Engineer: The target is small ribosomal subunit protein uS11 from the Parcubacteria group.

Target sequence: MVRSRRRKVIRQVRTGHAHVQATYNNTIVTLSDLQGNVLAWSSAGRMGFRGPKKSTPYAAGVIVRDVVEKVKPYGLSEVSVFVRGVGSGREAAIRALHANGLQVLSIRDVTPIPHNGCRPPRPRRV

Starting nanobody, numbered sequentially along the chain: DVQLQASGGGSVQAGGSLRLSCVASQNVSSFITMGWYRQVPGSQRERVALISFDSTIYAGSVEGRFTISRDNAKNSIYLQMNNLKPEDSAVYYCRASRYRDYWGQGTQVTVSS

Predicted starting complex, target first:
Amino acid sequence: MVRSRRRKVIRQVRTGHAHVQATYNNTIVTLSDLQGNVLAWSSAGRMGFRGPKKSTPYAAGVIVRDVVEKVKPYGLSEVSVFVRGVGSGREAAIRALHANGLQVLSIRDVTPIPHNGCRPPRPRRV
Amino acid sequence: DVQLQASGGGSVQAGGSLRLSCVASQNVSSFITMGWYRQVPGSQRERVALISFDSTIYAGSVEGRFTISRDNAKNSIYLQMNNLKPEDSAVYYCRASRYRDYWGQGTQVTVSS
């Protein structure tokens, strides 16, 4: 088996996005560049957490440590954070991003708004 | 809902100083990030100085000349601007963020040669 140790980490990404998906049953953290190209991701499931422990603050810390280690070659230092869901790990994930050396520039809740009647059912077109 | 009110702008000669203030309608410790941005007509708003958790971040062009600070008792943040240059002329906006961005109205800073 040949291990590829290319210079794939030559591209430097100083500023990027952090996407935190925190549900009752899972926490996923994804780090990307400003164009949305994923640099690395990690999740509670990938870190071996099961059941309710997937959404705990402790799991969030482990996940963030893992993903920040994976992006070290890119030189990532600043992130704008986008959070989705209401799980208890979302605040912990954001704090862990800071604790692991990333500067948090902003935080936005991007949880999808359910379609709730501000737009009526589409009448059929003429 | 969060209200931010920015003040302290004005006209000053190069080398002078100004202090901007931003008063929040709720406890400033409730925000994860707070800071100042500036905008010159025709350009995008740019970050000037930010408090993020327990850290401060400055644009390279203002580092050493500007100091951001927070006073929790007064629900305020400040931007002390020293050794002002004509290129610092802009409308300055304060911003606070925790799951949403809140913006104050701008305050004009004009630095003449």

Analyst: All structures and binding outcomes here are computed, not measured.

Engineer: The binder's Phe53, in CDR2, packs against target Ile94, Arg95, His98 and Val104. Should leucine in its place go into affinity maturation?

Analyst: No; it is predicted to undermine binding badly. Leucine reaches only Arg95 and His98 of those four, and probably covers this patch less well than a flat ring.

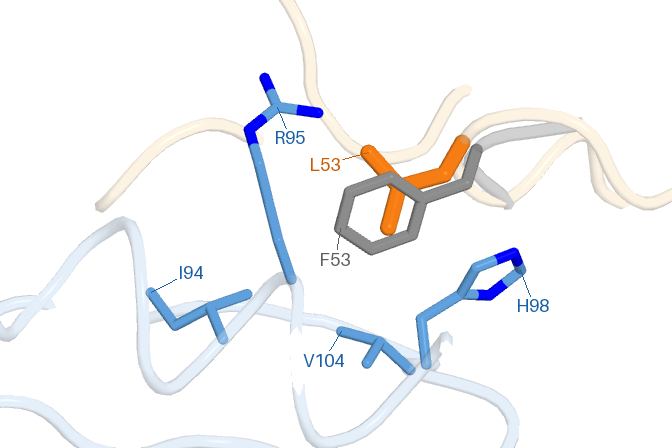
Leucine (orange) replaces binder Phe53 (gray) beside target Ile94, Arg95, His98 and Val104 (blue). Only one of the repeated predictions is pictured each time, with dashes for its possible hydrogen bonds; the text goes by what most predictions agree on, which may be fewer bonds.

Engineer: In CDR3, Arg98 forms a salt bridge with target Glu91 but sits near the like-charged target Arg95. What does lysine in its place do?

Analyst: Nothing notable; the modelled interaction holds. Lysine keeps the bridge and avoids the repulsion, while binder Tyr99 loses its hydrogen bond to Glu91. Arginine stays.

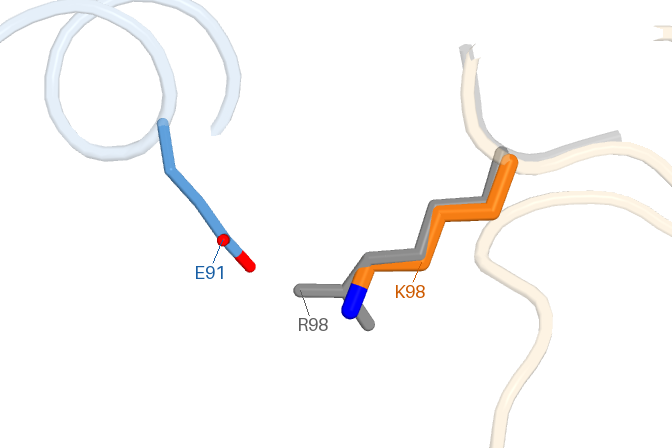
Lysine replaces binder Arg98 near target Glu91.

Engineer: Thr33 in CDR1 rests against target Val104. Does valine in its place improve or worsen binding?

Analyst: Improves it, by prediction, so Val33 joins the incumbent. It touches target Val104 and Leu105, and binder Tyr99 gains packing against target Asp109. Exchanging a hydroxyl for a methyl probably suits these nonpolar neighbours without adding bulk.

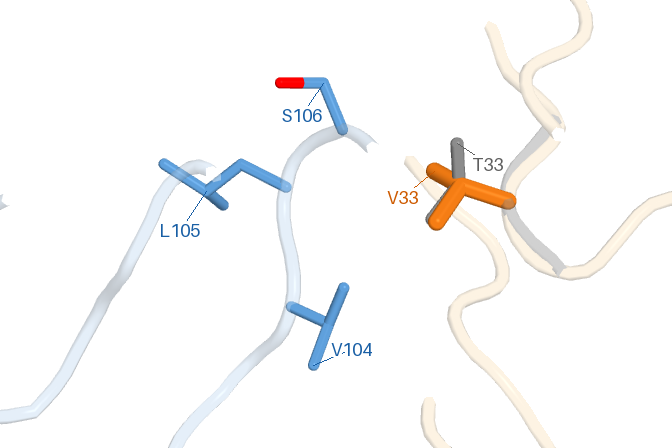
Valine replaces binder Thr33 beside target Val104, Leu105 and Ser106.

Engineer: On this incumbent, take lysine in place of Arg98 again, where arginine still pairs with target Glu91. Stronger or weaker?

Analyst: Neither; predicted binding is about equal. Either positive side chain makes the salt bridge, and arginine remains.

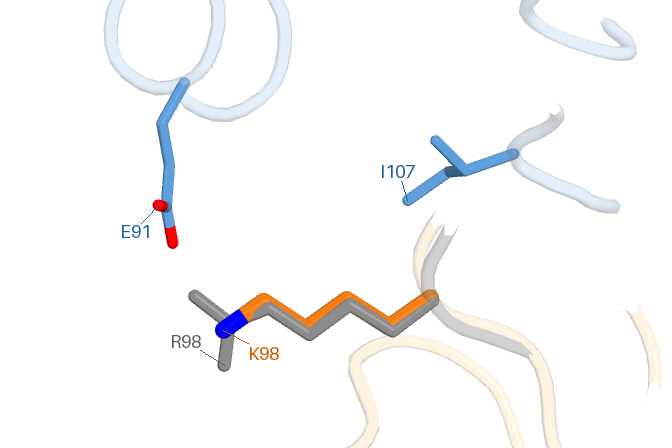
Lysine replaces binder Arg98 near target Glu91 and Ile107.

Engineer: Weaker or stronger: phenylalanine in place of our Val33, which contacts target Val104 and Leu105?

Analyst: Much weaker in the prediction, with no reliable binding arrangement. The space that suits valine is probably too tight for a ring.

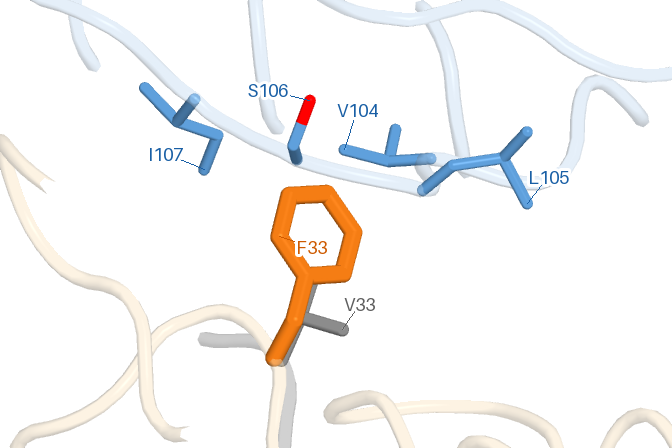
Phenylalanine replaces binder Val33, overlaid on the earlier pose beside target Val104 through Ile107.

Engineer: Claim: tyrosine in place of Phe53, our ring against target Ile94, Arg95, His98 and Val104, beats the incumbent. Agree?

Analyst: Disagree; it is computed to be about equal, so phenylalanine stays. Tyrosine packs against target Arg95 and His98 and hydrogen-bonds to the Arg95 backbone. Like leucine, it gives up Ile94 and Val104, so its ring or that new bond may compensate.

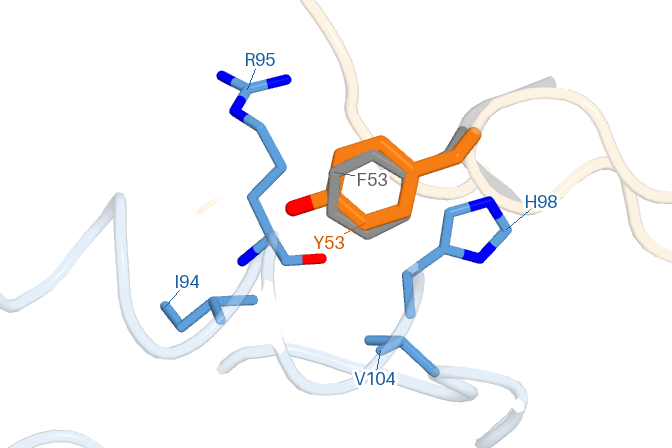
Tyrosine replaces binder Phe53 beside target Ile94, Arg95, His98 and Val104.

Engineer: Should asparagine in place of Phe53, at that same four-residue patch, go forward?

Analyst: No; predicted binding falls sharply. Asparagine touches and hydrogen-bonds to target Arg95 alone, while binder Ser52, Ser97 and Tyr99 each lose a hydrogen bond. A polar contact apparently cannot stand in for the ring.

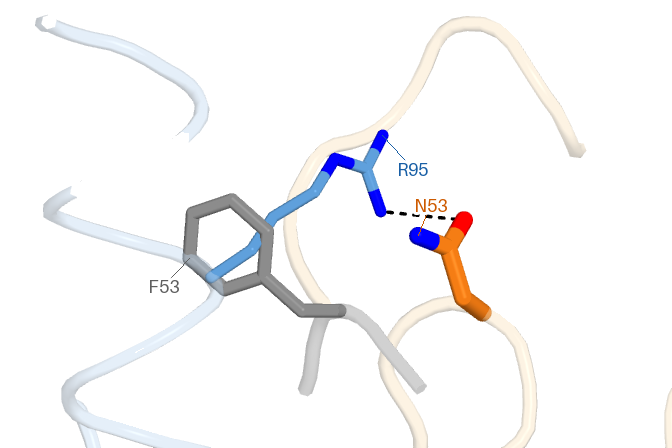
Asparagine replaces binder Phe53 near target Arg95, with the old binder overlaid on the new pose.

Engineer: Say what phenylalanine in place of Arg98, our partner for target Glu91, does to the interaction.

Analyst: It holds in the model, and the incumbent stands. The salt bridge disappears, the ring only grazes target Ile107, and binder Ser97 gains contact with target Ser106. The bridge seems dispensable, perhaps because the nearby repulsion goes with it.

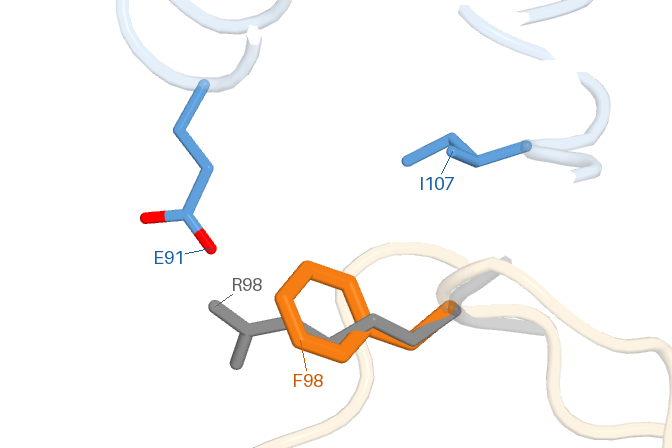
Phenylalanine replaces binder Arg98 near target Glu91 and Ile107.

Engineer: Does glycine in place of Phe53 improve or worsen binding, given the ring's contacts with target Ile94, Arg95, His98 and Val104?

Analyst: Worsens it greatly in the prediction, which finds no convincing placement. Glycine leaves no side chain to cover the patch and may also loosen the loop.

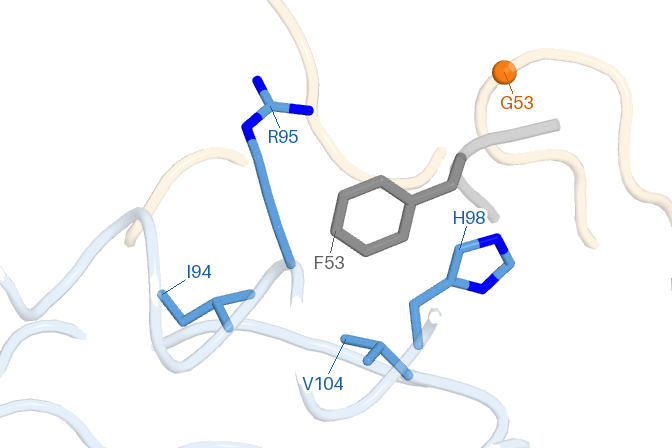
Glycine replaces binder Phe53, overlaid on the earlier pose beside target Ile94, Arg95, His98 and Val104.

Engineer: Met34 in CDR1 has no consistent contact with the target. With valine in its place, is binding stronger or weaker?

Analyst: Stronger, as modelled, and Val34 enters the incumbent. The contacts don't explain it: valine makes no lasting contact either, and binder Arg95 loses its hydrogen bond to the target's Leu105 backbone. An effect on the nanobody's internal packing is possible.

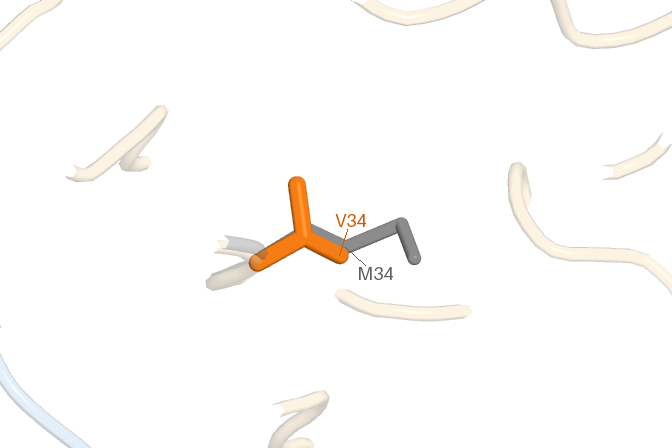
Valine replaces binder Met34, with no target residue close enough to draw.

Engineer: Ser52 in CDR2 hydrogen-bonds to the backbone of target Val104. Weaker or stronger with phenylalanine in its place?

Analyst: Far weaker by prediction, and the complex has no dependable geometry. Phenylalanine lacks the hydroxyl for that bond and probably crowds the target's backbone.

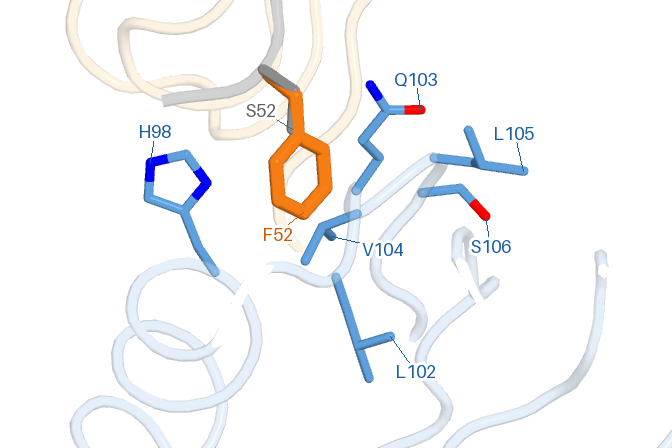
Phenylalanine replaces binder Ser52, overlaid on the earlier pose beside target His98 and Leu102 through Ser106.

Engineer: Claim: threonine in place of Phe53, which covers target Ile94, Arg95, His98 and Val104, makes a better binder. Agree?

Analyst: Disagree; it is expected to bind much worse, and its placement is uncertain. A short, branched side chain presumably cannot supply the ring's broad surface.

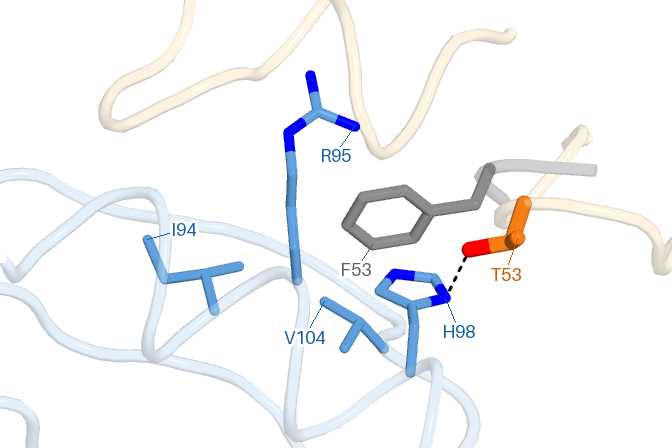
Threonine replaces binder Phe53 beside target Ile94, Arg95, His98 and Val104.

Engineer: Should valine in place of Ser52, our link to the target's Val104 backbone, be carried forward?

Analyst: No; it severely undermines predicted binding. Valine touches target His98 but cannot make serine's bond. Binder Leu50 and Phe53 lose contact with target Leu105 and Val104, respectively. Contacts gained elsewhere don't compensate, suggesting that serine helps seat CDR2.

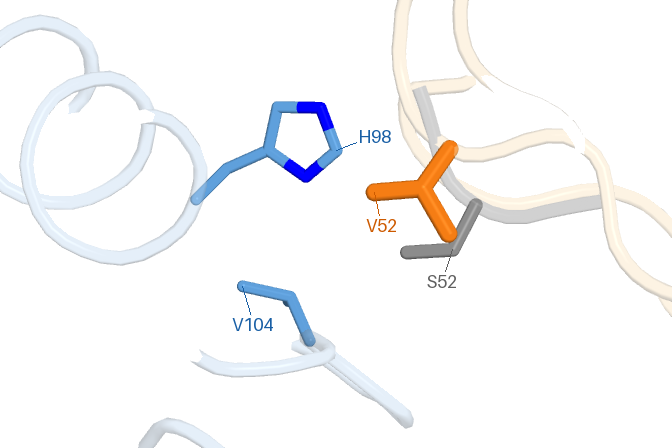
Valine replaces binder Ser52 near target His98 and Val104.

Engineer: What does tryptophan in place of Ser52 do at that same backbone contact?

Analyst: It greatly loosens the modelled interaction, leaving no credible docked arrangement. As with phenylalanine and valine, a larger side chain without the hydroxyl seems a poor fit.

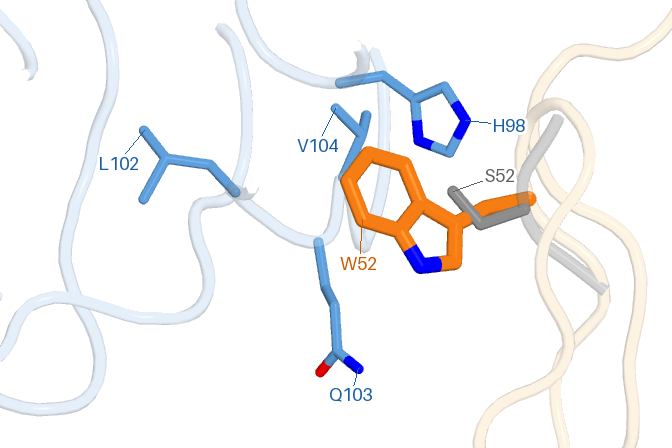
Tryptophan replaces binder Ser52, overlaid on the earlier pose beside target His98, Leu102, Gln103 and Val104.

Engineer: Ser97 in CDR3 touches target Ser106 and hydrogen-bonds to the target's Ile107 backbone. Does asparagine in its place improve or worsen binding?

Analyst: Improves it in the prediction, so the incumbent takes Asn97. Both contacts persist, and binder Arg95 regains its bond to the target's Leu105 backbone. The compact amide may fit this strand edge better, though unchanged direct contacts leave the reason uncertain.

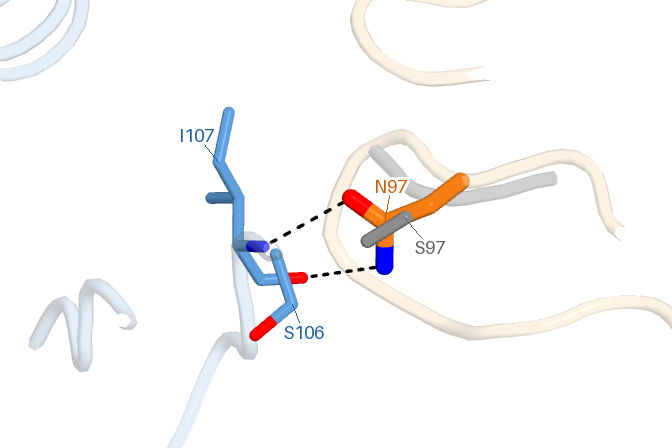
Asparagine replaces binder Ser97 beside target Ser106 and Ile107.

Engineer: Ser55 in CDR2 only brushes target His98 and Gln103. Stronger or weaker with tyrosine in its place?

Analyst: Much weaker, as computed, without a trustworthy pose. Serine's slight contacts hardly explain that; the ring may crowd the target or distort the loop.

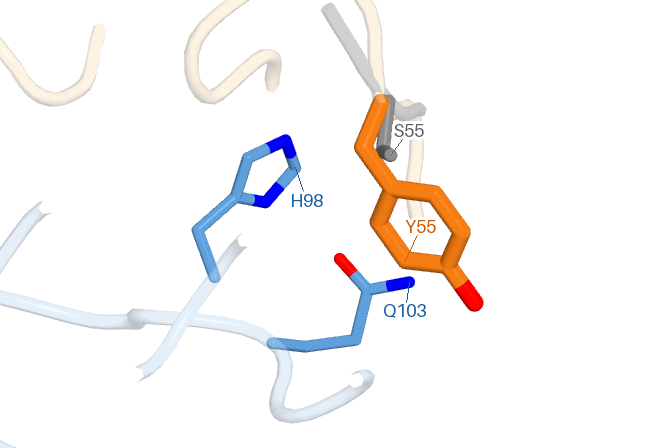
Tyrosine replaces binder Ser55, overlaid on the earlier pose beside target His98 and Gln103.

Engineer: Weaker or stronger: arginine in place of our Asn97, which meets target Ser106 and the Ile107 backbone?

Analyst: Far weaker by prediction, with no well-defined complex. Arginine can donate hydrogen bonds, but is probably too long for a site that accepts serine and asparagine.

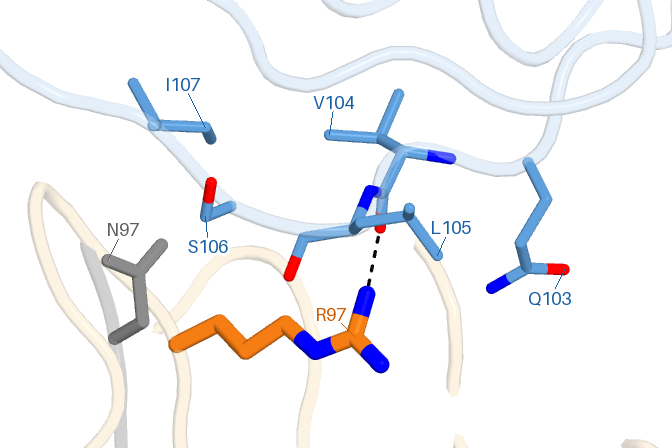
Arginine replaces binder Asn97, overlaid on the earlier pose beside target Gln103 through Ile107.

Engineer: Which design is best overall?

Analyst: The one carrying Val33, Val34 and Asn97. It is predicted to bind far better than the starting nanobody, with a confidently modelled interface.

Its sequence: DVQLQASGGGSVQAGGSLRLSCVASQNVSSFIVVGWYRQVPGSQRERVALISFDSTIYAGSVEGRFTISRDNAKNSIYLQMNNLKPEDSAVYYCRANRYRDYWGQGTQVTVSS

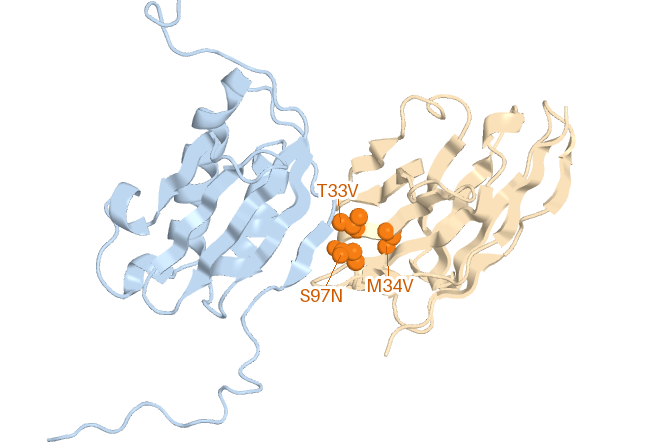
The whole final complex shows the target in pale blue, the binder in pale orange and the changed side chains as orange spheres.

Engineer: What does this target want from a binder?

Analyst: The predictions favor an aromatic ring at binder position 53, against the helix bearing target Arg95 and His98. Along target Val104 through Ile107, they favor compact binder side chains: nonpolar Val33 for packing, with Ser52 and Asn97 bonding to the backbone. Valine is also preferred to methionine at binder position 34, for unclear reasons.

Binder Tyr99 packs against target Val83, Arg90, Ile94, Ile107 and Asp109 and pairs with the strand's backbone, while binder Arg47 forms a salt bridge with target Glu78. Both look worth keeping, though no step tests them. Binder position 98 is tolerant, accepting arginine, lysine or phenylalanine. The predictions argue against losing the binder's ring at 53, replacing its Ser52 with larger hydrophobic residues, or adding bulky side chains at its positions 33, 55 and 97.